User: The target is a CHAP domain-containing protein, possibly just one domain of it: MRTAQTLLSALLAALLAAGATTPARAEAIDLDRARGDRGDADERDSVSGGGGSGLPPYLQCVPYARQVSGIQIRGDAWTWWTQAEGRYARGSRPQVGAVMAFEPYGRMELGHVAAVSRIIDSRTVLLRHANWSPINGRRGQIEDDVRAIDVSPDNDWSQVRVWFAPIQGLGTTAWPVRGFIYPKKAAALAGSRRPIDAAADPIGAIIAARLARQR

The starting binder is a nanobody: QVQLVESGGGLVQPGGSLRLSCAASGFTFEYVVMGWYRQAPGKQRELVARFFGGGRTNYADSVKGRFTISGDNAKNTVYLQMNSLKPEDTAVYYCNARVWLSPPSDEPDDYWGQGTQVTVSS

Predicted complex (target, then binder):
Amino acid sequence: MRTAQTLLSALLAALLAAGATTPARAEAIDLDRARGDRGDADERDSVSGGGGSGLPPYLQCVPYARQVSGIQIRGDAWTWWTQAEGRYARGSRPQVGAVMAFEPYGRMELGHVAAVSRIIDSRTVLLRHANWSPINGRRGQIEDDVRAIDVSPDNDWSQVRVWFAPIQGLGTTAWPVRGFIYPKKAAALAGSRRPIDAAADPIGAIIAARLARQR
Amino acid sequence: QVQLVESGGGLVQPGGSLRLSCAASGFTFEYVVMGWYRQAPGKQRELVARFFGGGRTNYADSVKGRFTISGDNAKNTVYLQMNSLKPEDTAVYYCNARVWLSPPSDEPDDYWGQGTQVTVSS
């Protein structure tokens, strides 16, 4: 069971401890430099500065997937598939509330996990995940309800393209997906999006505002 | 080695048109935002237009409705169509490529062309 410490101090401690995947911890140390925004700063310094202060601290994909899905798995993302055996149902098809488990690939050396928040059609879902896109040059940011598209020849969800915010579109990389891990109460997660109270859930309010602008 | 080569600048009368081209090499277009910037004498370089990989675009207010940025991924080239040119558009125009590594990503690299002069004079 995740504790409140896992949600808030575990955002920092789980990023440091559970996200103490060797590469992600080193990159977390660099996050406060906000290099992405600074790369454009020579011509637009005043535009780049505001976005960084309105975003949450660095967050790894694992603690966020655990929080939003209720799947109580810890450790590096690539281990989730194996750890789920005997603990959670697994399969090859998306379901709302399930965790999409990415295999390690390229620079994504520790794999990735993302929760499915909506099924749009046979090849399109929305994801809730963290530490995929930099936002205003900062890693470890949350993205809720962003597109992922199955590009596998057989529609078996083994290869997906994922939204990448800096280019305002889907990346062209076909990321290998091992499968989906299902929560024990998937129906509860399907109805879990509750009204946003910005004072009580500032992360959810930021996400809702971002989704409204993406439309 | 990343290279950006601009072309298409020149002298044109007010109300005229020019089309700038920027041919890019040395990277893939997968995680890239292309842009045009300009610098008039004695002024700081300013953003003119951006072309995002998904086809979205962004323009400075001073050029909206007159300039159009577009891309051709097959040729690794981005264009700036400049219509209804005004004397205040006179500047050196620079192509920019902002390149991210694939996820997980945090730091882009910026690459710049050498610039092409646009002069709008009666």

How does it sit on the target?

Model: The structures and outcomes here are all computed, with no measurements behind them. Numbering is sequential along each chain and follows no antibody scheme.

In CDR1, binder E30 and Y31 hydrogen-bond to target T173, and binder V33 rests on target I167. In CDR2, F52 and R56 meet target Q168. In CDR3, W100 covers target F164 and P166, P103 nestles against target W132, F164 and W175, and neighbouring residues reach target R107 and R139.

User: Is G53Y with P103L expected to increase affinity?

Model: No, a large decrease is expected. Binder G53 only grazes target I167, whereas binder P103 sits among three aromatic side chains. Leucine keeps the hydrophobicity but lacks the ring that may shape CDR3. The candidate has no reliable pose, so its new contacts are unknown.

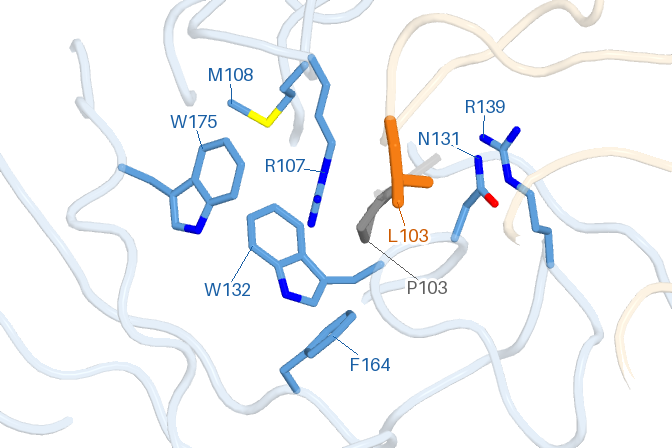
P103L near target W132, F164 and W175, with the old side chain gray, the new one orange and target residues blue. Here and below, any dashes link polar atoms that lie close in one sampled model; the description keeps to bonds found in a majority of the models.

User: Could you help me understand how V32I with S105D affects recognition?

Model: Predicted recognition suffers badly. Binder V32 brushes target I167, and binder S105 lies against target P134 and F164. A charged aspartate may suit that nonpolar surface poorly, though no dependable pose confirms it.

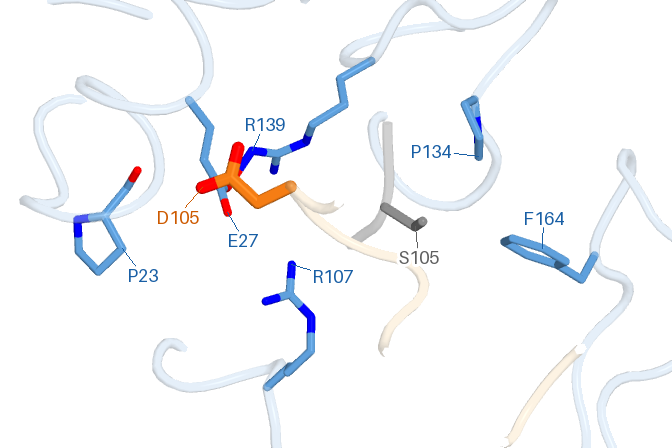
S105D near target P134, R139 and F164.

User: Does S102L with P103K leave the target bound more firmly than the running best does?

Model: No, far less firmly in the prediction, with no clear placement. Binder S102 touches target W175 and hydrogen-bonds through its backbone to target R107. Leucine adds bulk there, while lysine may loosen the turn facing the aromatic patch.

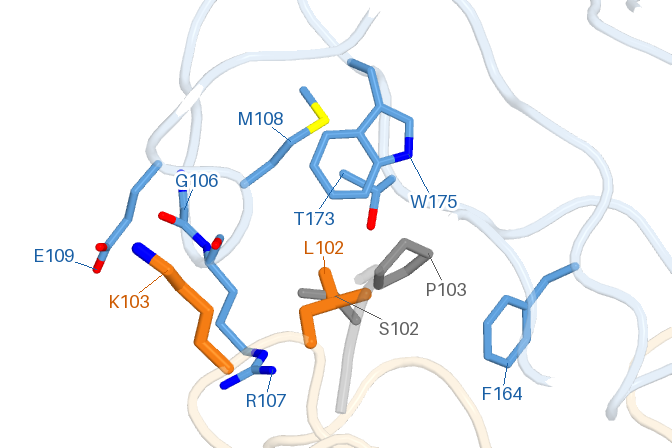
S102L and P103K near target R107, F164 and W175.

User: What's the verdict on S102Q with P104Y?

Model: Unfavourable, with much weaker predicted binding. Binder P104 rests against target M108 and R139 and, like S102, bonds through its backbone to target R107. Enlarging both residues may distort this turn, but the new arrangement is unresolved.

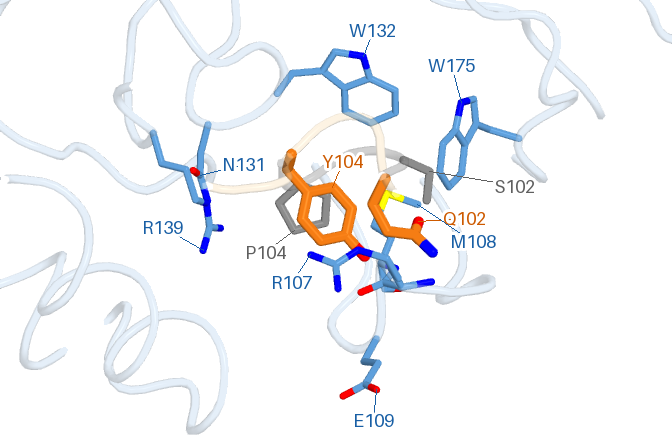
S102Q and P104Y near target R107, M108 and R139.

User: Should E30D with P103M be considered a downgrade?

Model: Yes, a severe predicted downgrade, without a trustworthy pose. Aspartate shortens the side chain reaching target T173, and flexible methionine replaces the rigid proline on the aromatic patch. Their effects cannot be separated here.

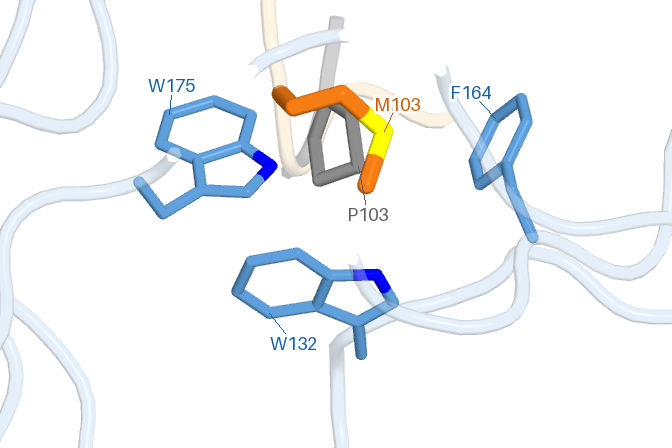
P103M near target W132, F164 and W175.

User: Is F52R with S102W expected to raise affinity?

Model: No, a steep drop is expected. Binder F52 lies across target I167 and Q168. Arginine may cover that surface poorly, and tryptophan may crowd target W175, although the candidate's placement is uncertain.

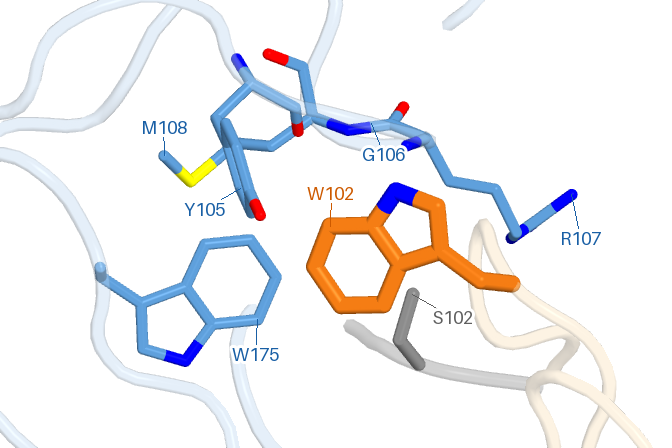
S102W near target R107, M108 and W175.

User: How does V33A with D110L affect recognition?

Model: Modelled recognition suffers greatly, and no convincing pose emerges. Alanine trims the side chain resting on target I167, possibly leaving a gap. Binder D110 has no consistent target contact, so the interface cannot explain its part.

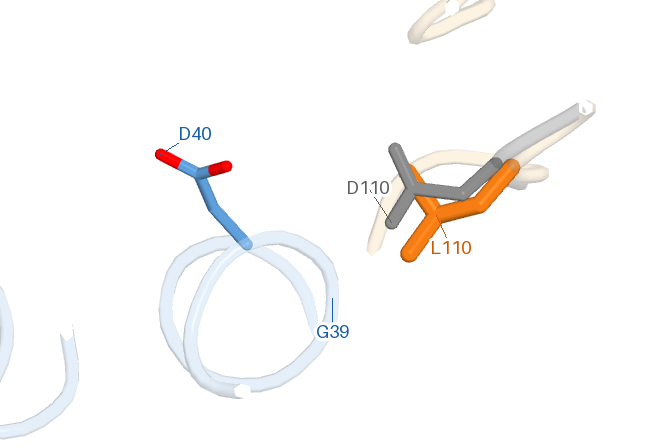
D110L with target G39 and D40.

User: I'm curious whether G53Q with S102G holds the target more firmly.

Model: Yes, more firmly by prediction, and both substitutions enter the running best. The binder adopts a different pose. Where G53 merely grazes target I167, Q53 lies against it and forms a hydrogen bond between their backbones. Binder G102 gives up serine's contacts with target R107 and W175 and just brushes target F164. A better CDR2 anchor, a freer CDR3, or both could explain the gain.

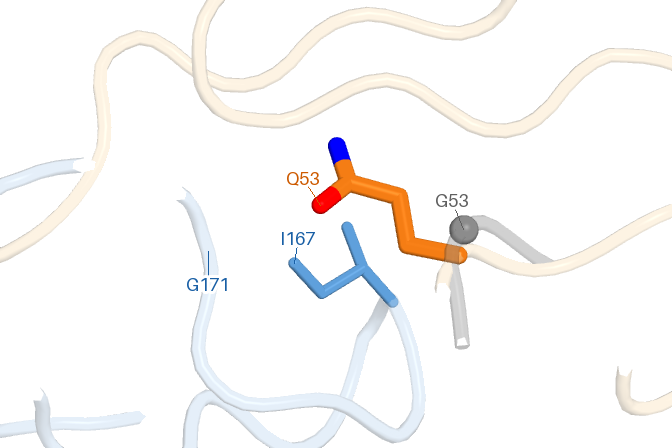
G53Q near target I167 and G171.

User: What's the verdict on E30D with P104K?

Model: Favourable: predicted binding improves, and both are carried forward. Binder E30 hydrogen-bonds to target T173, while D30 bonds to target T172 as well. Binder P104 leans on target R107, whereas K104 lies along target M108 and hydrogen-bonds to target H112 and the backbone of N131. Its own backbone bonds to target R139 and the backbone of W132.

As the pose shifts, binder Y31 gains packing on target W175 but loses its bond to target T173, and binder P103 leaves target F164. The richer polar network plausibly outweighs these losses, though neither substitution can claim sole credit.

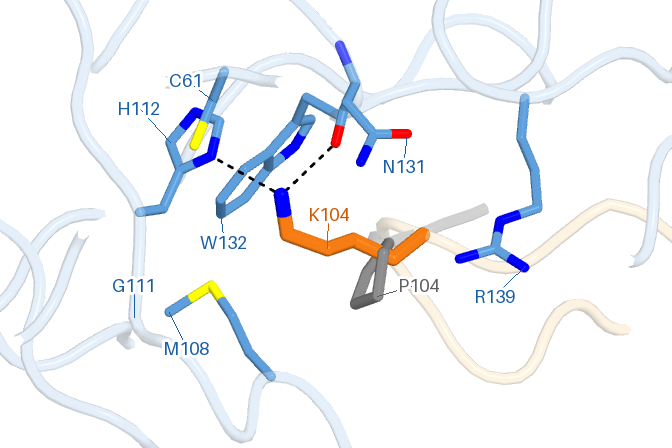
P104K near target M108, H112, N131, W132 and R139.

User: Is Y31R with D106N a downgrade from this running best?

Model: Yes, a large predicted downgrade, with no reliable pose. Binder Y31 fits among target F164, I167, G171, T173 and W175, hydrogen-bonding to the last. Arginine probably cannot copy that ring's fit, and asparagine removes the negative charge beside target R139.

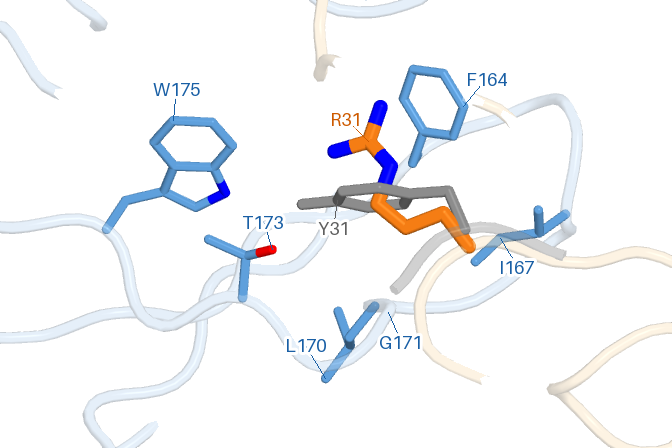
Y31R near target F164, I167 and W175.

User: Should P103E with D106K increase affinity?

Model: No, a large decrease is expected, and the new contacts are uncertain. Glutamate brings charge to the position facing target W132 and W175, while lysine could repel target R139, the aspartate's partner.

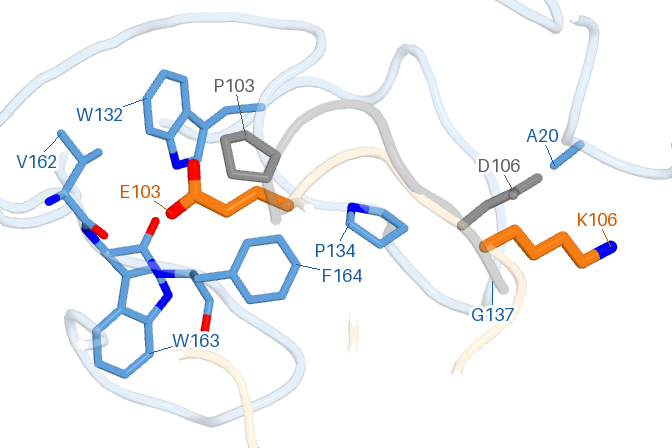
P103E and D106K near target W132, P134 and F164.

User: What does S105E with E107R do to recognition?

Model: Predicted recognition looks essentially the same, so neither is kept. Binder S105 only skims the target, and binder E107 has no steady contact. In a shifted pose, binder E105 forms salt bridges with target R38 and R107, and the binder's new R107 pairs with target D37. Binder K104, however, loses its backbone bond to target R139. That loss and the cost of stripping water from charges may cancel the gains.

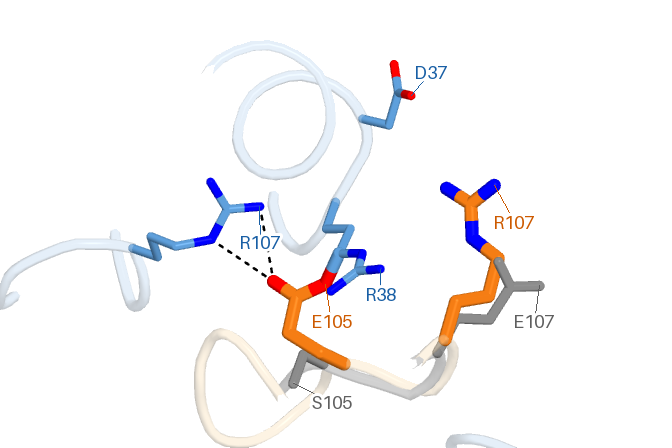
S105E and E107R near target D37, R38 and R107.

User: Does D30R with W100V bind the target more firmly?

Model: No, much less firmly as modelled, with no settled placement. Arginine replaces the short acceptor bonded to target T172 and T173. Valine is probably too small to span target F164, P166 and I167 as tryptophan does.

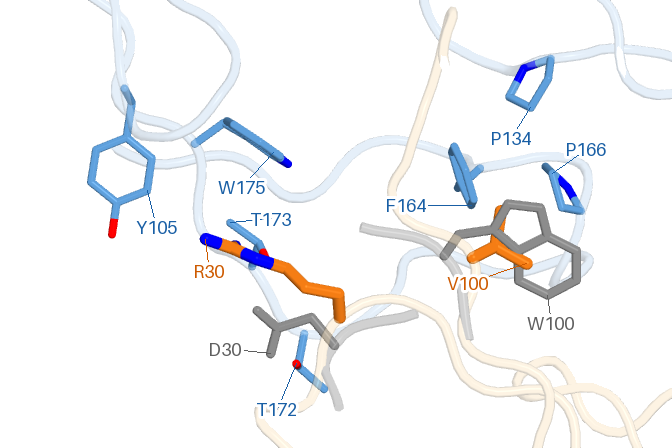
D30R and W100V near target F164, P166, T172 and T173.

User: And the verdict on D30E with Y31K?

Model: Unfavourable, with far weaker computed binding and an uncertain pose. Glutamate already reaches target T173 in the starting design, so the likelier cause is losing the tyrosine ring against target F164 and W175.

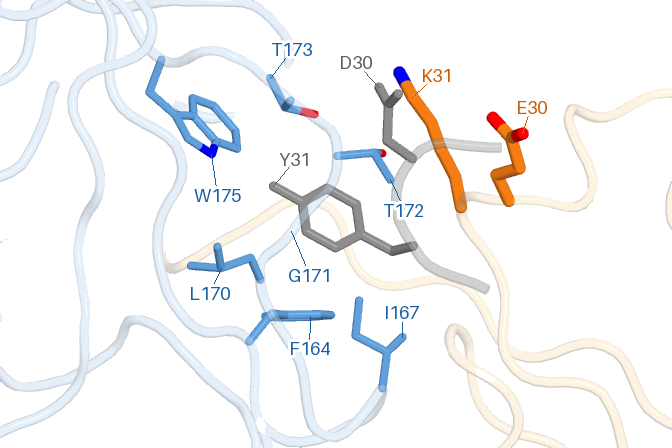
D30E and Y31K near target F164, T173 and W175.

User: Would L101E with P103V count as a downgrade?

Model: Yes, a major predicted downgrade. Binder E101 replaces leucine's packing on target R107 with a salt bridge, and binder V103 keeps target W132 and W175 while adding F164. Those contacts alone do not explain the drop. The pose shifts, though, and binder K104 loses its backbone bond to target W132, suggesting that loop geometry matters more than added contacts.

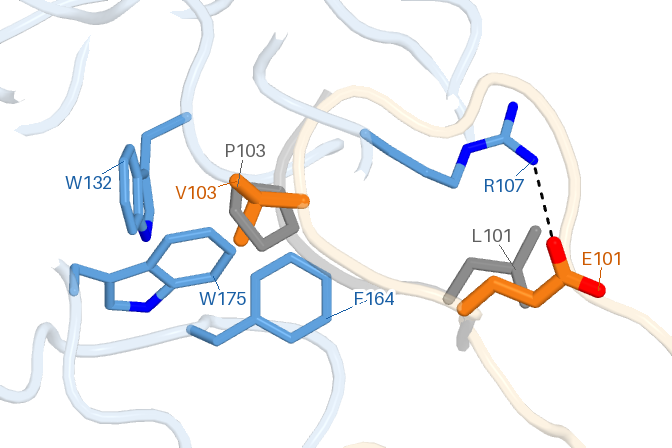
L101E and P103V near target R107, W132, F164 and W175.

User: Is Y31R with F52I expected to improve affinity?

Model: No, a sharp decrease is expected. Both original rings press on target I167, and neither arginine nor isoleucine offers an aromatic face. Lost packing is plausible, but there is no dependable pose to inspect.

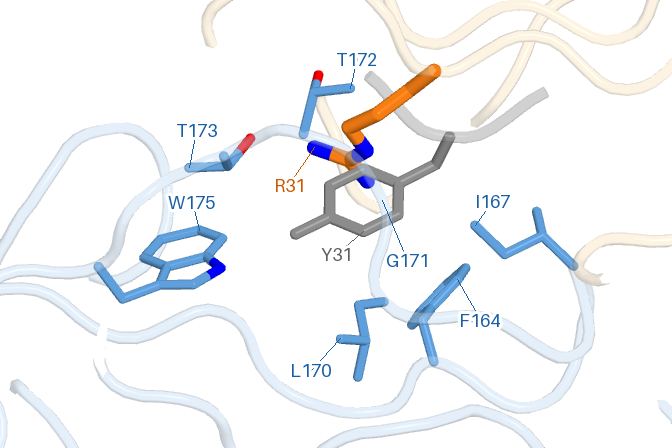
Y31R near target I167, G171 and W175.

User: How does W100M with P103F change recognition?

Model: Predicted recognition suffers heavily, and the placement is unresolved. Methionine lacks tryptophan's broad surface over target F164, P166 and I167, while phenylalanine may not fit proline's place against target W132 and W175. Hydrophobicity alone seems insufficient.

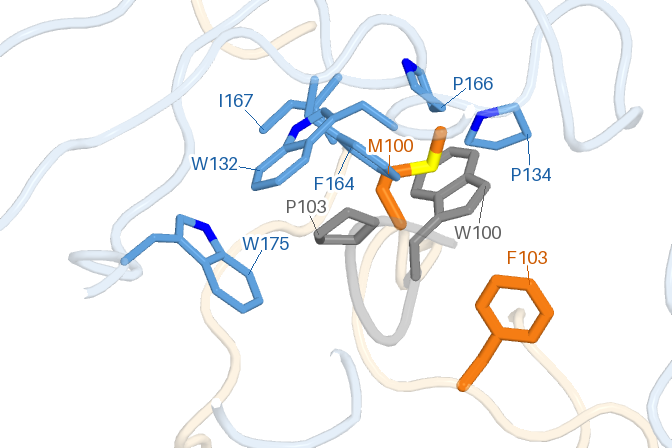
W100M and P103F near target W132, F164, P166 and W175.

User: Which design is best overall, and what does this target want?

Model: The best carries E30D, G53Q, S102G and P104K, has a confidently modelled interface, and is predicted to bind far better than the start: QVQLVESGGGLVQPGGSLRLSCAASGFTFDYVVMGWYRQAPGKQRELVARFFQGGRTNYADSVKGRFTISGDNAKNTVYLQMNSLKPEDTAVYYCNARVWLGPKSDEPDDYWGQGTQVTVSS

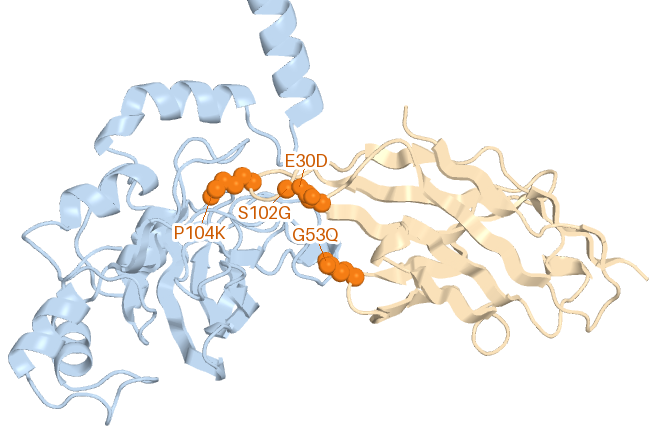
The final complex, with the target pale blue, the binder pale orange and side chains that differ from the start as orange spheres.

The predictions favour a ring-rich binder core: Y31 and W100 over target F164 and I167, P103 against target W132 and W175, and V33 and F52 around target I167.

Around that core they favour hydrogen bonds. Binder D30 offers a short acidic side chain to target T172 and T173. Binder Q53, a neutral amide, reaches the target backbone at I167, L170 and G171. Binder K104 extends a long donor toward target H112 and N131, with glycine nearby at binder position 102.

They disfavour replacing P103, putting positive charge at binder position 31, shrinking W100 or removing the F52 ring, and extra salt bridges bring no net predicted gain. Because every candidate pairs two substitutions, each single-position preference remains an inference.